Mutating a nanobody against ribosomal silencing factor RsfS

The target, ribosomal silencing factor RsfS from Nitrospirales: MNPRSKALEAAQAAIETKARDIVIFEVGELTTIADYMVICSAQSHRQVQAVMRHVENRLKNLKTLPQSIEGTEAAVWILMDYGDIMVHIFTNDIREYYGLDSVWGDAPSQVFENEPSTMAAGRTMG

The starting nanobody, numbered sequentially rather than by an antibody scheme: QVQLVESGGGLVQPGGRLRLSCAASGFVSLILVVQWYRQSPGTERELVAAIRAHDDATDYGDSVKGRFTISRDNAKTTVYLEMNSLKPEDTATYYCSATLLPKEYWGRGTQVTVSS

Predicted starting complex, target first:
Amino acid sequence: MNPRSKALEAAQAAIETKARDIVIFEVGELTTIADYMVICSAQSHRQVQAVMRHVENRLKNLKTLPQSIEGTEAAVWILMDYGDIMVHIFTNDIREYYGLDSVWGDAPSQVFENEPSTMAAGRTMG
Amino acid sequence: QVQLVESGGGLVQPGGRLRLSCAASGFVSLILVVQWYRQSPGTERELVAAIRAHDDATDYGDSVKGRFTISRDNAKTTVYLEMNSLKPEDTATYYCSATLLPKEYWGRGTQVTVSS
């Protein structure tokens, strides 16, 4: 699976676990570390871990395994290193503190929203 | 990769001043935060000062506030720690660290000794 497709699948997994502020930066022209950076936020350390697990499972089902996963104990900033892409999952305050998005401000980027709502989640309050 | 080299340590009298330098090489444009830590024998490393790359915001440990200043040069390859009004309690090995990704890189340290 090519790097762009890996990044898109990771972003989709983040959408499905309700991560916020999901962005893919195309960084291959700026650094040798990776071709794409996927960055997203979660509301708590437990949600950070849930996003990480869903990304891992989704990519594993596509025969793609990470080289390493860092930061899982504190779960305020998890890095999933796939070599050609990197997935960063932050709590909101930690993302703001480090300002990683600003580092890639000149790179082409694509912003993602949560999965479009469906009527299946409708409010039948009776 | 990033390599960090500290310099500027030495022996100084109480009330004196020193300027430490931390020279960074390698992927320096990816550095998010540079920090100074210090450690005396038998203690844990203590955060002394930090500077954030994206806005140059600084933070200081309580024991050094008002006496130490962290800054960096225009090329953003060297970070400084200006140490004023030095006390014997400031005697320690001072380490520079840099955060790239959720990984920290460390220098080897430079010794500061404050003694009459």
């Amino acid at each position: 699976m090519n790097p762009r497709s890996k990044a898109l699948e990771a972003a989709q997994a983040a959408i499905e676990t309700k991560a916020r502020d999901i962005v893919i930066f195309e960084v291959g022209e700026l650094t040798t570390i990776a071709d794409y950076m996927v960055i997203c936020s979660a509301q708590s350390h437990r949600q950070v871990q849930a996003v990480m697990r869903h990304v891992e499972n989704r990519l594993k089902n596509l025969k793609t395994l990470p080289q390493s996963i860092e930061g899982t104990e504190a779960a305020v900033w998890i890095l999933m290193d796939y070599g050609d892409i990197m997935v960063h999952i932050f709590t909101n305050d930690i993302r703001e503190y480090y300002g990683l998005d600003s580092v890639w401000g000149d790179a082409p980027s694509q912003v993602f929203e949560n999965e479009p709502s469906t009527m299946a989640a409708g409010r039948t309050m009776g | 990769q990033v390599q960090l080299v500290e310099s500027g340590g030495g022996l100084v009298q109480p009330g004196g001043r020193l300027r430490l330098s931390c020279a960074a090489s390698g992927f320096v444009s990816l550095i998010l935060v540079v920090q100074w830590y210090r450690q005396s024998p038998g203690t844990e490393r203590e955060l002394v000062a930090a500077i954030r790359a994206h806005d140059d915001a600084t933070d200081y440990g309580d024991s050094v506030k008002g006496r130490f200043t962290i800054s960096r040069d225009n090329a953003k390859t060297t970070v400084y720690l200006e140490m004023n009004s030095l006390k014997p309690e400031d005697t320690a090995t001072y380490y520079c660290s840099a955060t790239l990704l959720p990984k920290e890189y460390w220098g080897r340290g430079t010794q500061v000794t404050v003694s009459s």

All structures and outcomes described here were predicted by a structural model and, though plausible, have not been verified by experiment.

1. T99P, in the nanobody's CDR3, was predicted to destabilize the complex relative to the starting design, which served as the reference. Thr99 had rested against the target's Trp77 and Tyr98, but with proline there the nanobody could not be placed reliably on the target. Proline restricts the backbone and removes an amide hydrogen, so it may have distorted the base of the loop. The mutation was discarded.

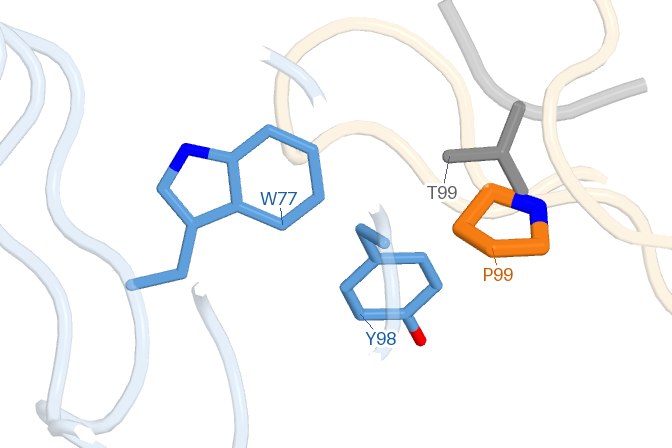
T99P beside target Trp77 and Tyr98, with the old side chain in gray, the new one in orange and target residues in blue. Throughout, dashed lines are the polar contacts of just the one model drawn; the discussion ignores those that don't recur across predictions.

2. T99V left the predicted stability of the complex essentially unchanged. Valine has nearly the shape of threonine and touched the same target residues, Trp77 and Tyr98, suggesting that the threonine hydroxyl was dispensable. Elsewhere, the nanobody's Arg52 and His54 lost their hydrogen bonds to the backbone of target Tyr97. With no net gain, the reference kept Thr99.

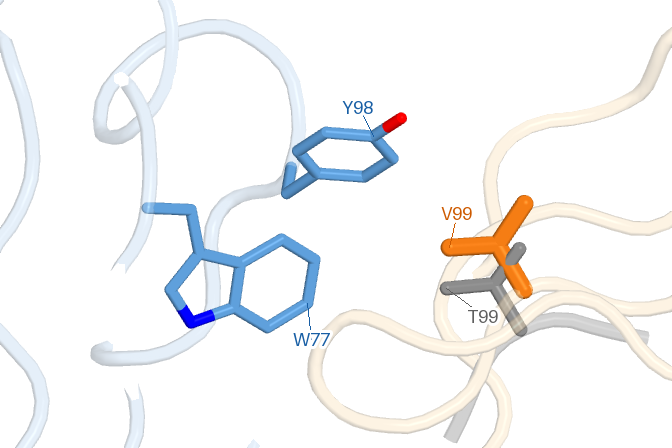
T99V with target Trp77 and Tyr98.

3. With T99F, the prediction was a less stable complex. Where threonine had fitted against target Trp77 and Tyr98, phenylalanine gave no dependable binding arrangement. An aromatic ring can look like a natural partner for other aromatics, but it needs room, and the tolerance of valine suggested a space suited to a small branched side chain. Thr99 stayed.

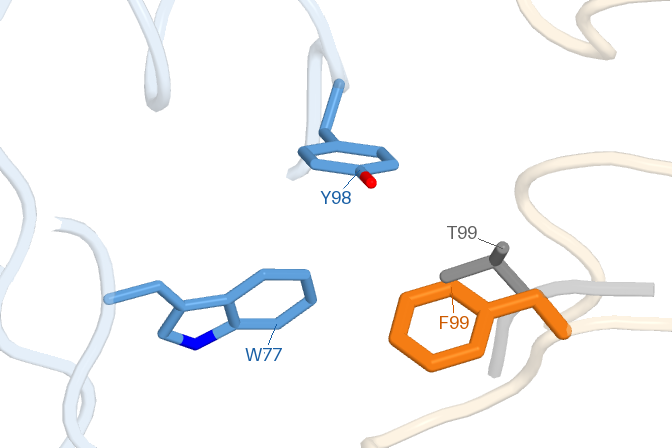
T99F next to Trp77 and Tyr98 of the target.

4. The CDR1 mutation V33I was predicted to destabilize the complex. Val33 had lain against target Tyr98, whereas the variant's position on the target was too uncertain for its contacts to be read. Isoleucine is only a methylene group larger than valine, so the result hinted at little spare room here. The reference was unchanged.

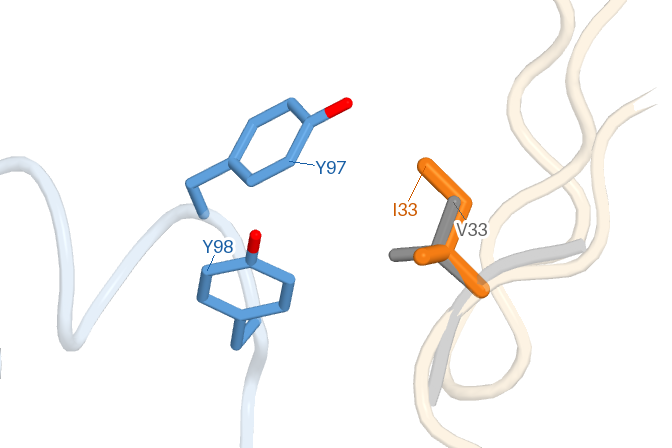
V33I alongside target Tyr97 and Tyr98.

5. The CDR1 mutation S29E was predicted to stabilize the complex greatly. Ser29 had only grazed target Val103, while glutamate lay against Thr31 in a target loop and formed a hydrogen bond with it. The longer side chain probably brought a hydrogen bond acceptor within reach of a partner that serine could not use. The gain came even though nanobody Arg52 lost its hydrogen bond to the backbone of target Tyr97. This variant became the reference.

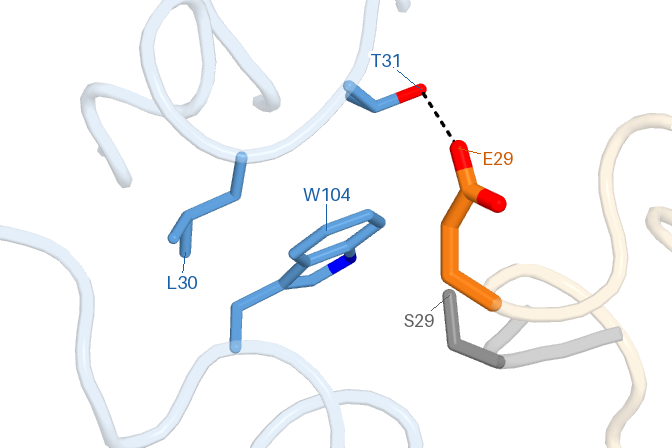
S29E with target Leu30, Thr31 and Trp104.

6. F27H, also in CDR1, stabilized the modelled complex. Phe27 had leaned on the target's Thr32 and Ile33, whereas histidine made only glancing contact with those residues and Thr31. The contacts therefore did not explain the gain, although a smaller, more polar ring may be easier to accommodate beside a loop bearing threonines. His27 was carried forward together with Glu29.

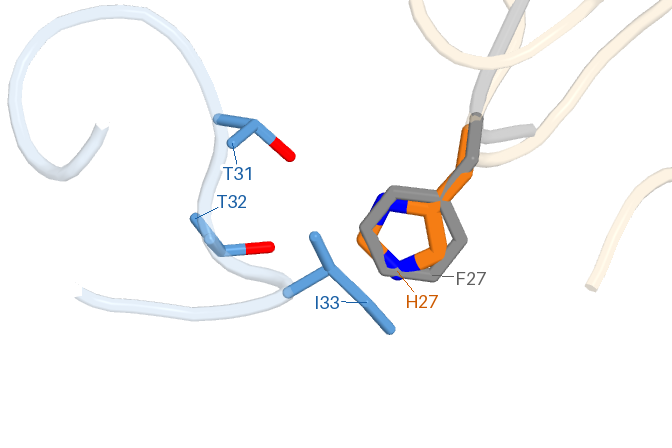
F27H near target Thr31, Thr32 and Ile33.

7. H27I was predicted to destabilize the complex. Isoleucine settled against target Ile33, replacing the light contacts of histidine along that loop. Both phenylalanine and isoleucine had now made closer contact than histidine yet fared worse, which suggested that hydrophobic packing was not the main requirement at this position. The reference retained His27.

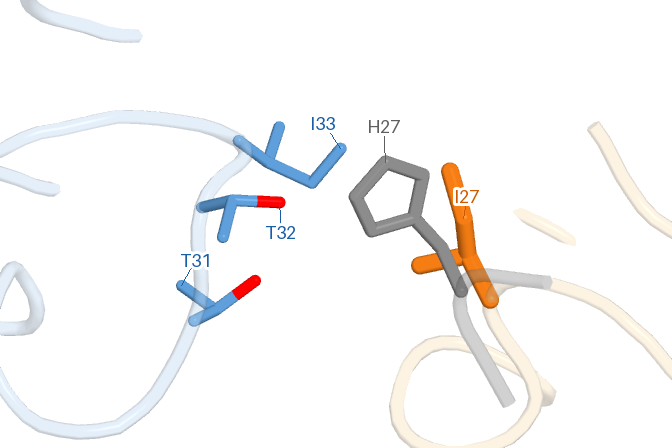
H27I with Thr31, Thr32 and Ile33 of the target.

8. V33I, this time in a nanobody carrying His27 and Glu29, again lowered the predicted stability. Isoleucine touched target Tyr97 and Tyr98, just as valine did in the reference, but Lys103 in the nanobody's CDR3 lost its packing and salt bridge with target Glu70. The extra bulk may have shifted the nanobody enough to disturb another part of the interface, a reminder to look beyond the mutated residue. Val33 was kept.

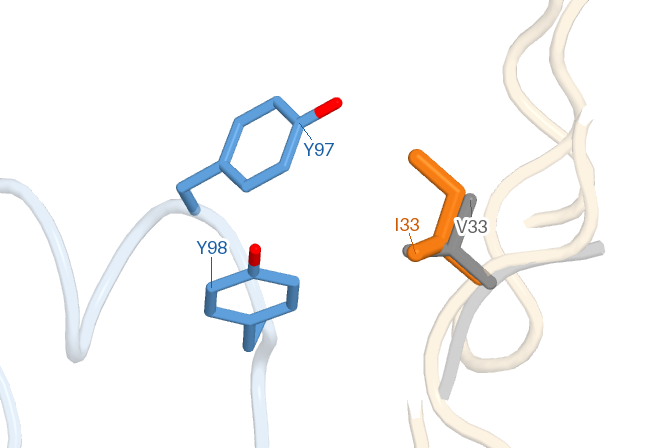
V33I beside the target's Tyr97 and Tyr98.

9. In CDR2, H54L was predicted to destabilize the complex severely. His54 had formed a hydrogen bond to the backbone of target Tyr97 and touched target Tyr98 and Gly99. Leucine, whose side chain cannot form hydrogen bonds, kept only the Gly99 contact, and nanobody Leu101 also lost touch with target Met86. Because the T99V variant had lost the same hydrogen bond at no evident cost, the flat shape of histidine probably mattered along with its polarity. The mutation was dropped.

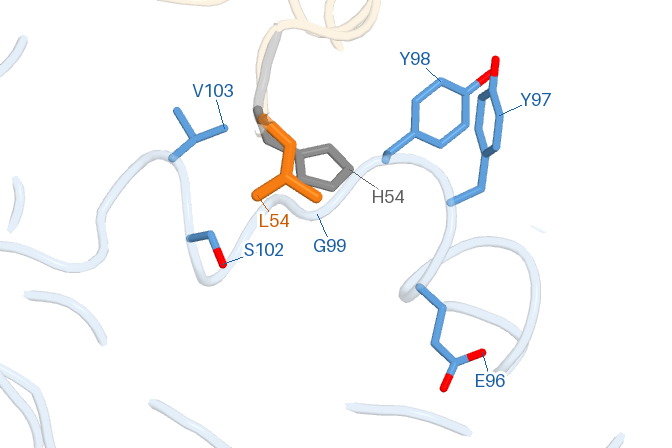
H54L among target Glu96, Tyr97, Tyr98, Gly99, Ser102 and Val103.

10. R52V brought a large predicted destabilization. In the current reference, Arg52 of CDR2 lay against target Tyr97 and once more donated a hydrogen bond to its backbone. Valine still touched that tyrosine but could not make the bond. Since the bond had also disappeared in the favorable S29E variant, its loss was unlikely to be the whole explanation, and the length or charge of arginine may have contributed. Arg52 remained.

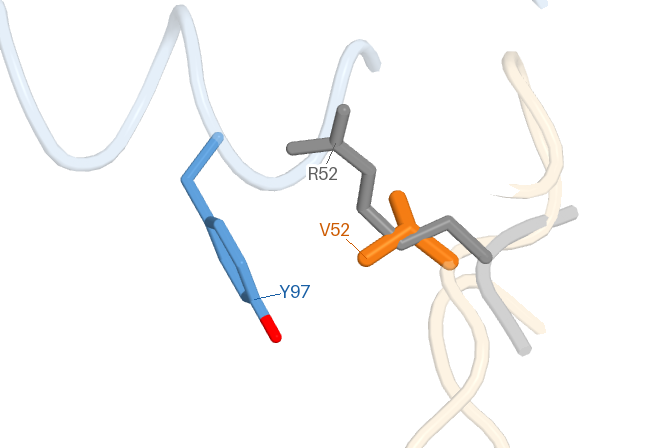
R52V with target Tyr97.

11. L32I, in CDR1, was predicted to destabilize the complex strongly. Leu32 had nestled among the target's Trp77, Tyr98 and Leu100, and no trustworthy docked arrangement emerged with isoleucine. The two side chains are isomers, but isoleucine branches closer to the backbone. This hydrophobic site, or the loop conformation presenting the residue, apparently depended on the particular shape of leucine, which was retained.

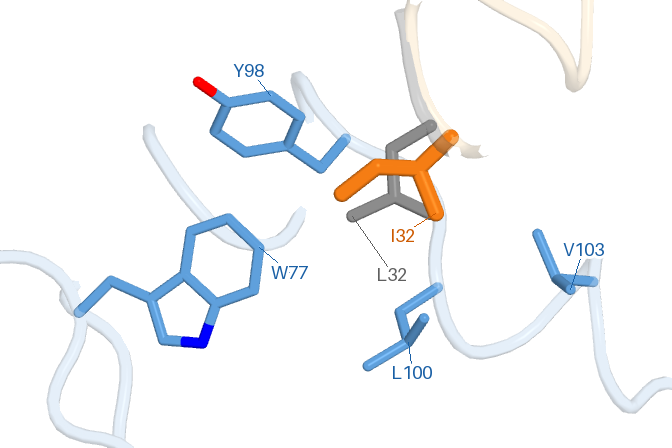
L32I among target Trp77, Tyr98, Leu100 and Val103.

12. E29S, a return to the starting residue, greatly destabilized the modelled complex. The hydrogen bond and packing with target Thr31 vanished, leaving serine in faint contact with target Val103, and nanobody His54 no longer rested on target Tyr98. The reversal supported the earlier reading of Glu29 and showed that its predicted benefit persisted alongside His27. The reference kept glutamate.

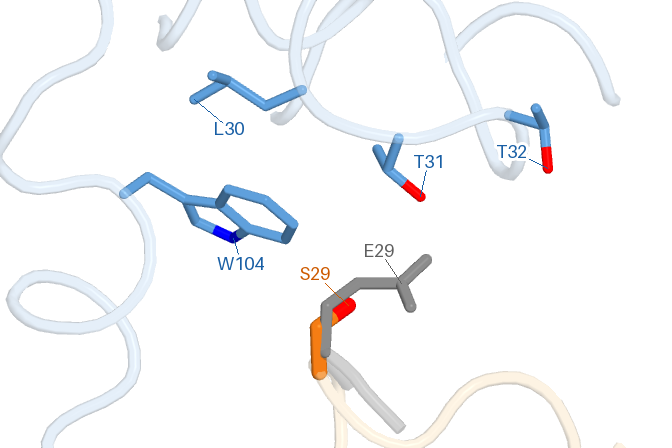
E29S near target Leu30, Thr31, Thr32 and Trp104.

13. K103R, in CDR3, made no appreciable difference to predicted stability. Arginine reproduced both the packing and the salt bridge that lysine had made with target Glu70. Either long, positively charged side chain seemed able to serve that carboxylate, so Lys103 was left in place.

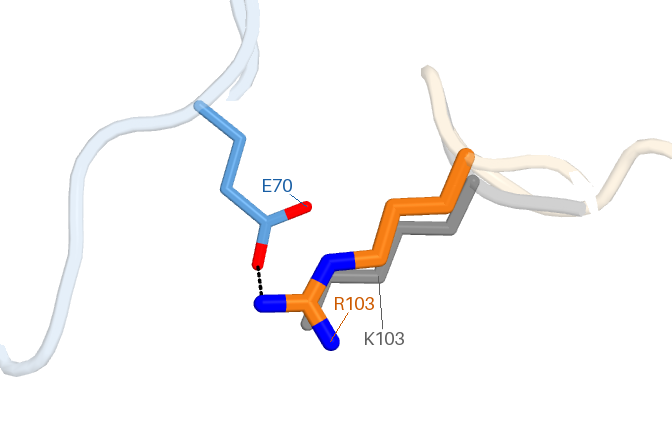
K103R with target Glu70.

14. P102A, in the same loop, was predicted to stabilize the complex. Pro102 had touched target Glu70, Trp77 and Leu79, whereas alanine reached only Trp77. Added contact was thus not the explanation at this position. Removing the proline ring may instead have eased crowding or let CDR3 adopt a more comfortable backbone conformation. Ala102 joined His27 and Glu29 in the reference.

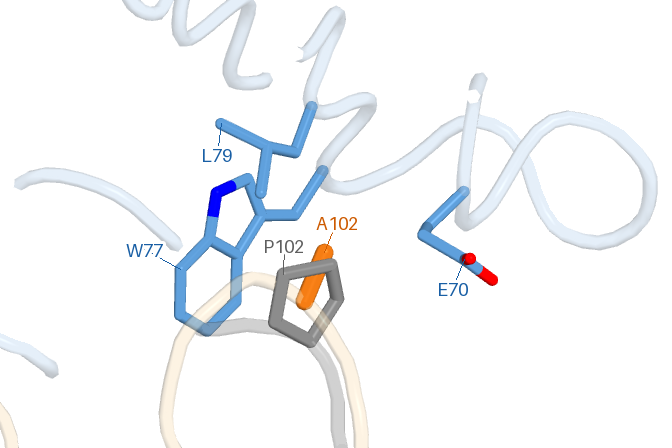
P102A beside target Glu70, Trp77 and Leu79.

15. For L101Y, also in CDR3, the prediction was a much less stable complex. Leu101 had sat against target Ile33, Leu79 and Met86. Tyrosine gave up Ile33, added target Met37, His88 and Leu100, and formed a hydrogen bond with target Trp104, while nanobody Thr99 lost contact with target Trp77. Despite its wider reach, the large ring may have wedged the surfaces apart or placed a hydroxyl in overly nonpolar surroundings. Leu101 was kept.

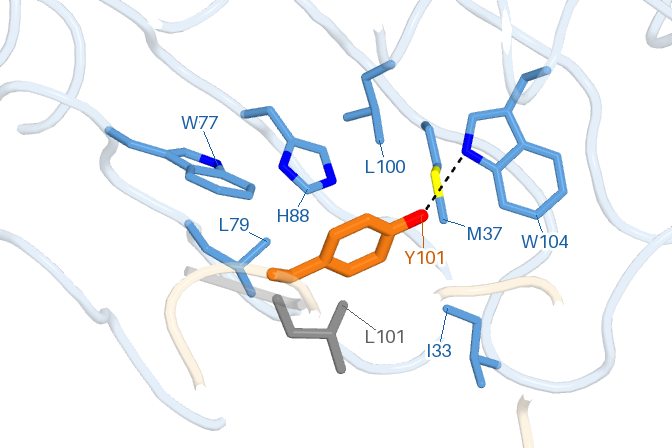
L101Y among target Ile33, Met37, Trp77, Leu79, His88, Leu100 and Trp104.

16. L30F, in CDR1, was predicted to destabilize the complex markedly. Nanobody Leu30 had fitted against target Ile33 and Trp104. Phenylalanine kept those contacts and extended to target Thr31 and Met37, but nanobody His27 lost the packing it had by then acquired against target Thr32. The bulkier ring probably displaced the neighboring part of CDR1, and the mutation was not carried forward.

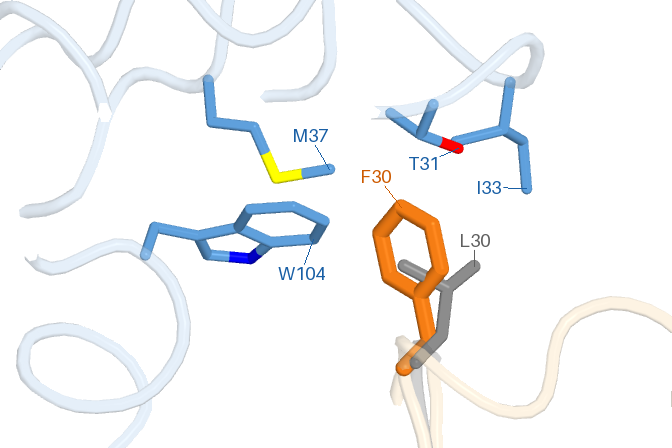
L30F with target Thr31, Ile33, Met37 and Trp104.

The best design overall was F27H+S29E+P102A, predicted to form a far more stable complex than the starting nanobody: QVQLVESGGGLVQPGGRLRLSCAASGHVELILVVQWYRQSPGTERELVAAIRAHDDATDYGDSVKGRFTISRDNAKTTVYLEMNSLKPEDTATYYCSATLLAKEYWGRGTQVTVSS

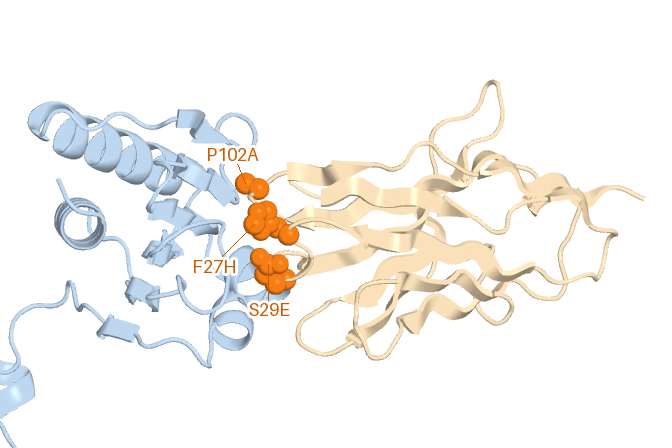
The whole final complex, with the target in pale blue, the nanobody in pale orange and the side chains that differ from the start as orange spheres.

Taken together, the predictions favored a binder that met the hydrophobic surface of RsfS with closely fitting aliphatic side chains. Nanobody Leu32 lay among target Trp77, Tyr98 and Leu100, nanobody Leu30 against target Ile33 and Trp104, and nanobody Leu101 against target Ile33, Leu79 and Met86. Around the target's Trp77, Tyr97 and Tyr98, the binder did best with small residues: valine at 33, threonine or valine at 99, and alanine at 102.

Beyond this core, the predictions favored polar side chains on the binder: glutamate at 29 to reach target Thr31, histidine at 27 beside the same loop, Arg52 and His54 at target Tyr97, and lysine or arginine at 103 near target Glu70, although the salt bridge there and the Arg52 hydrogen bond were absent from the final model. They disfavored the aromatic replacements tried at binder positions 30, 99 and 101, isoleucine at 32 or 33, proline at 99, and the aliphatic replacements at 27, 52 and 54. Matching size, shape and polarity appeared to matter more than touching additional target residues.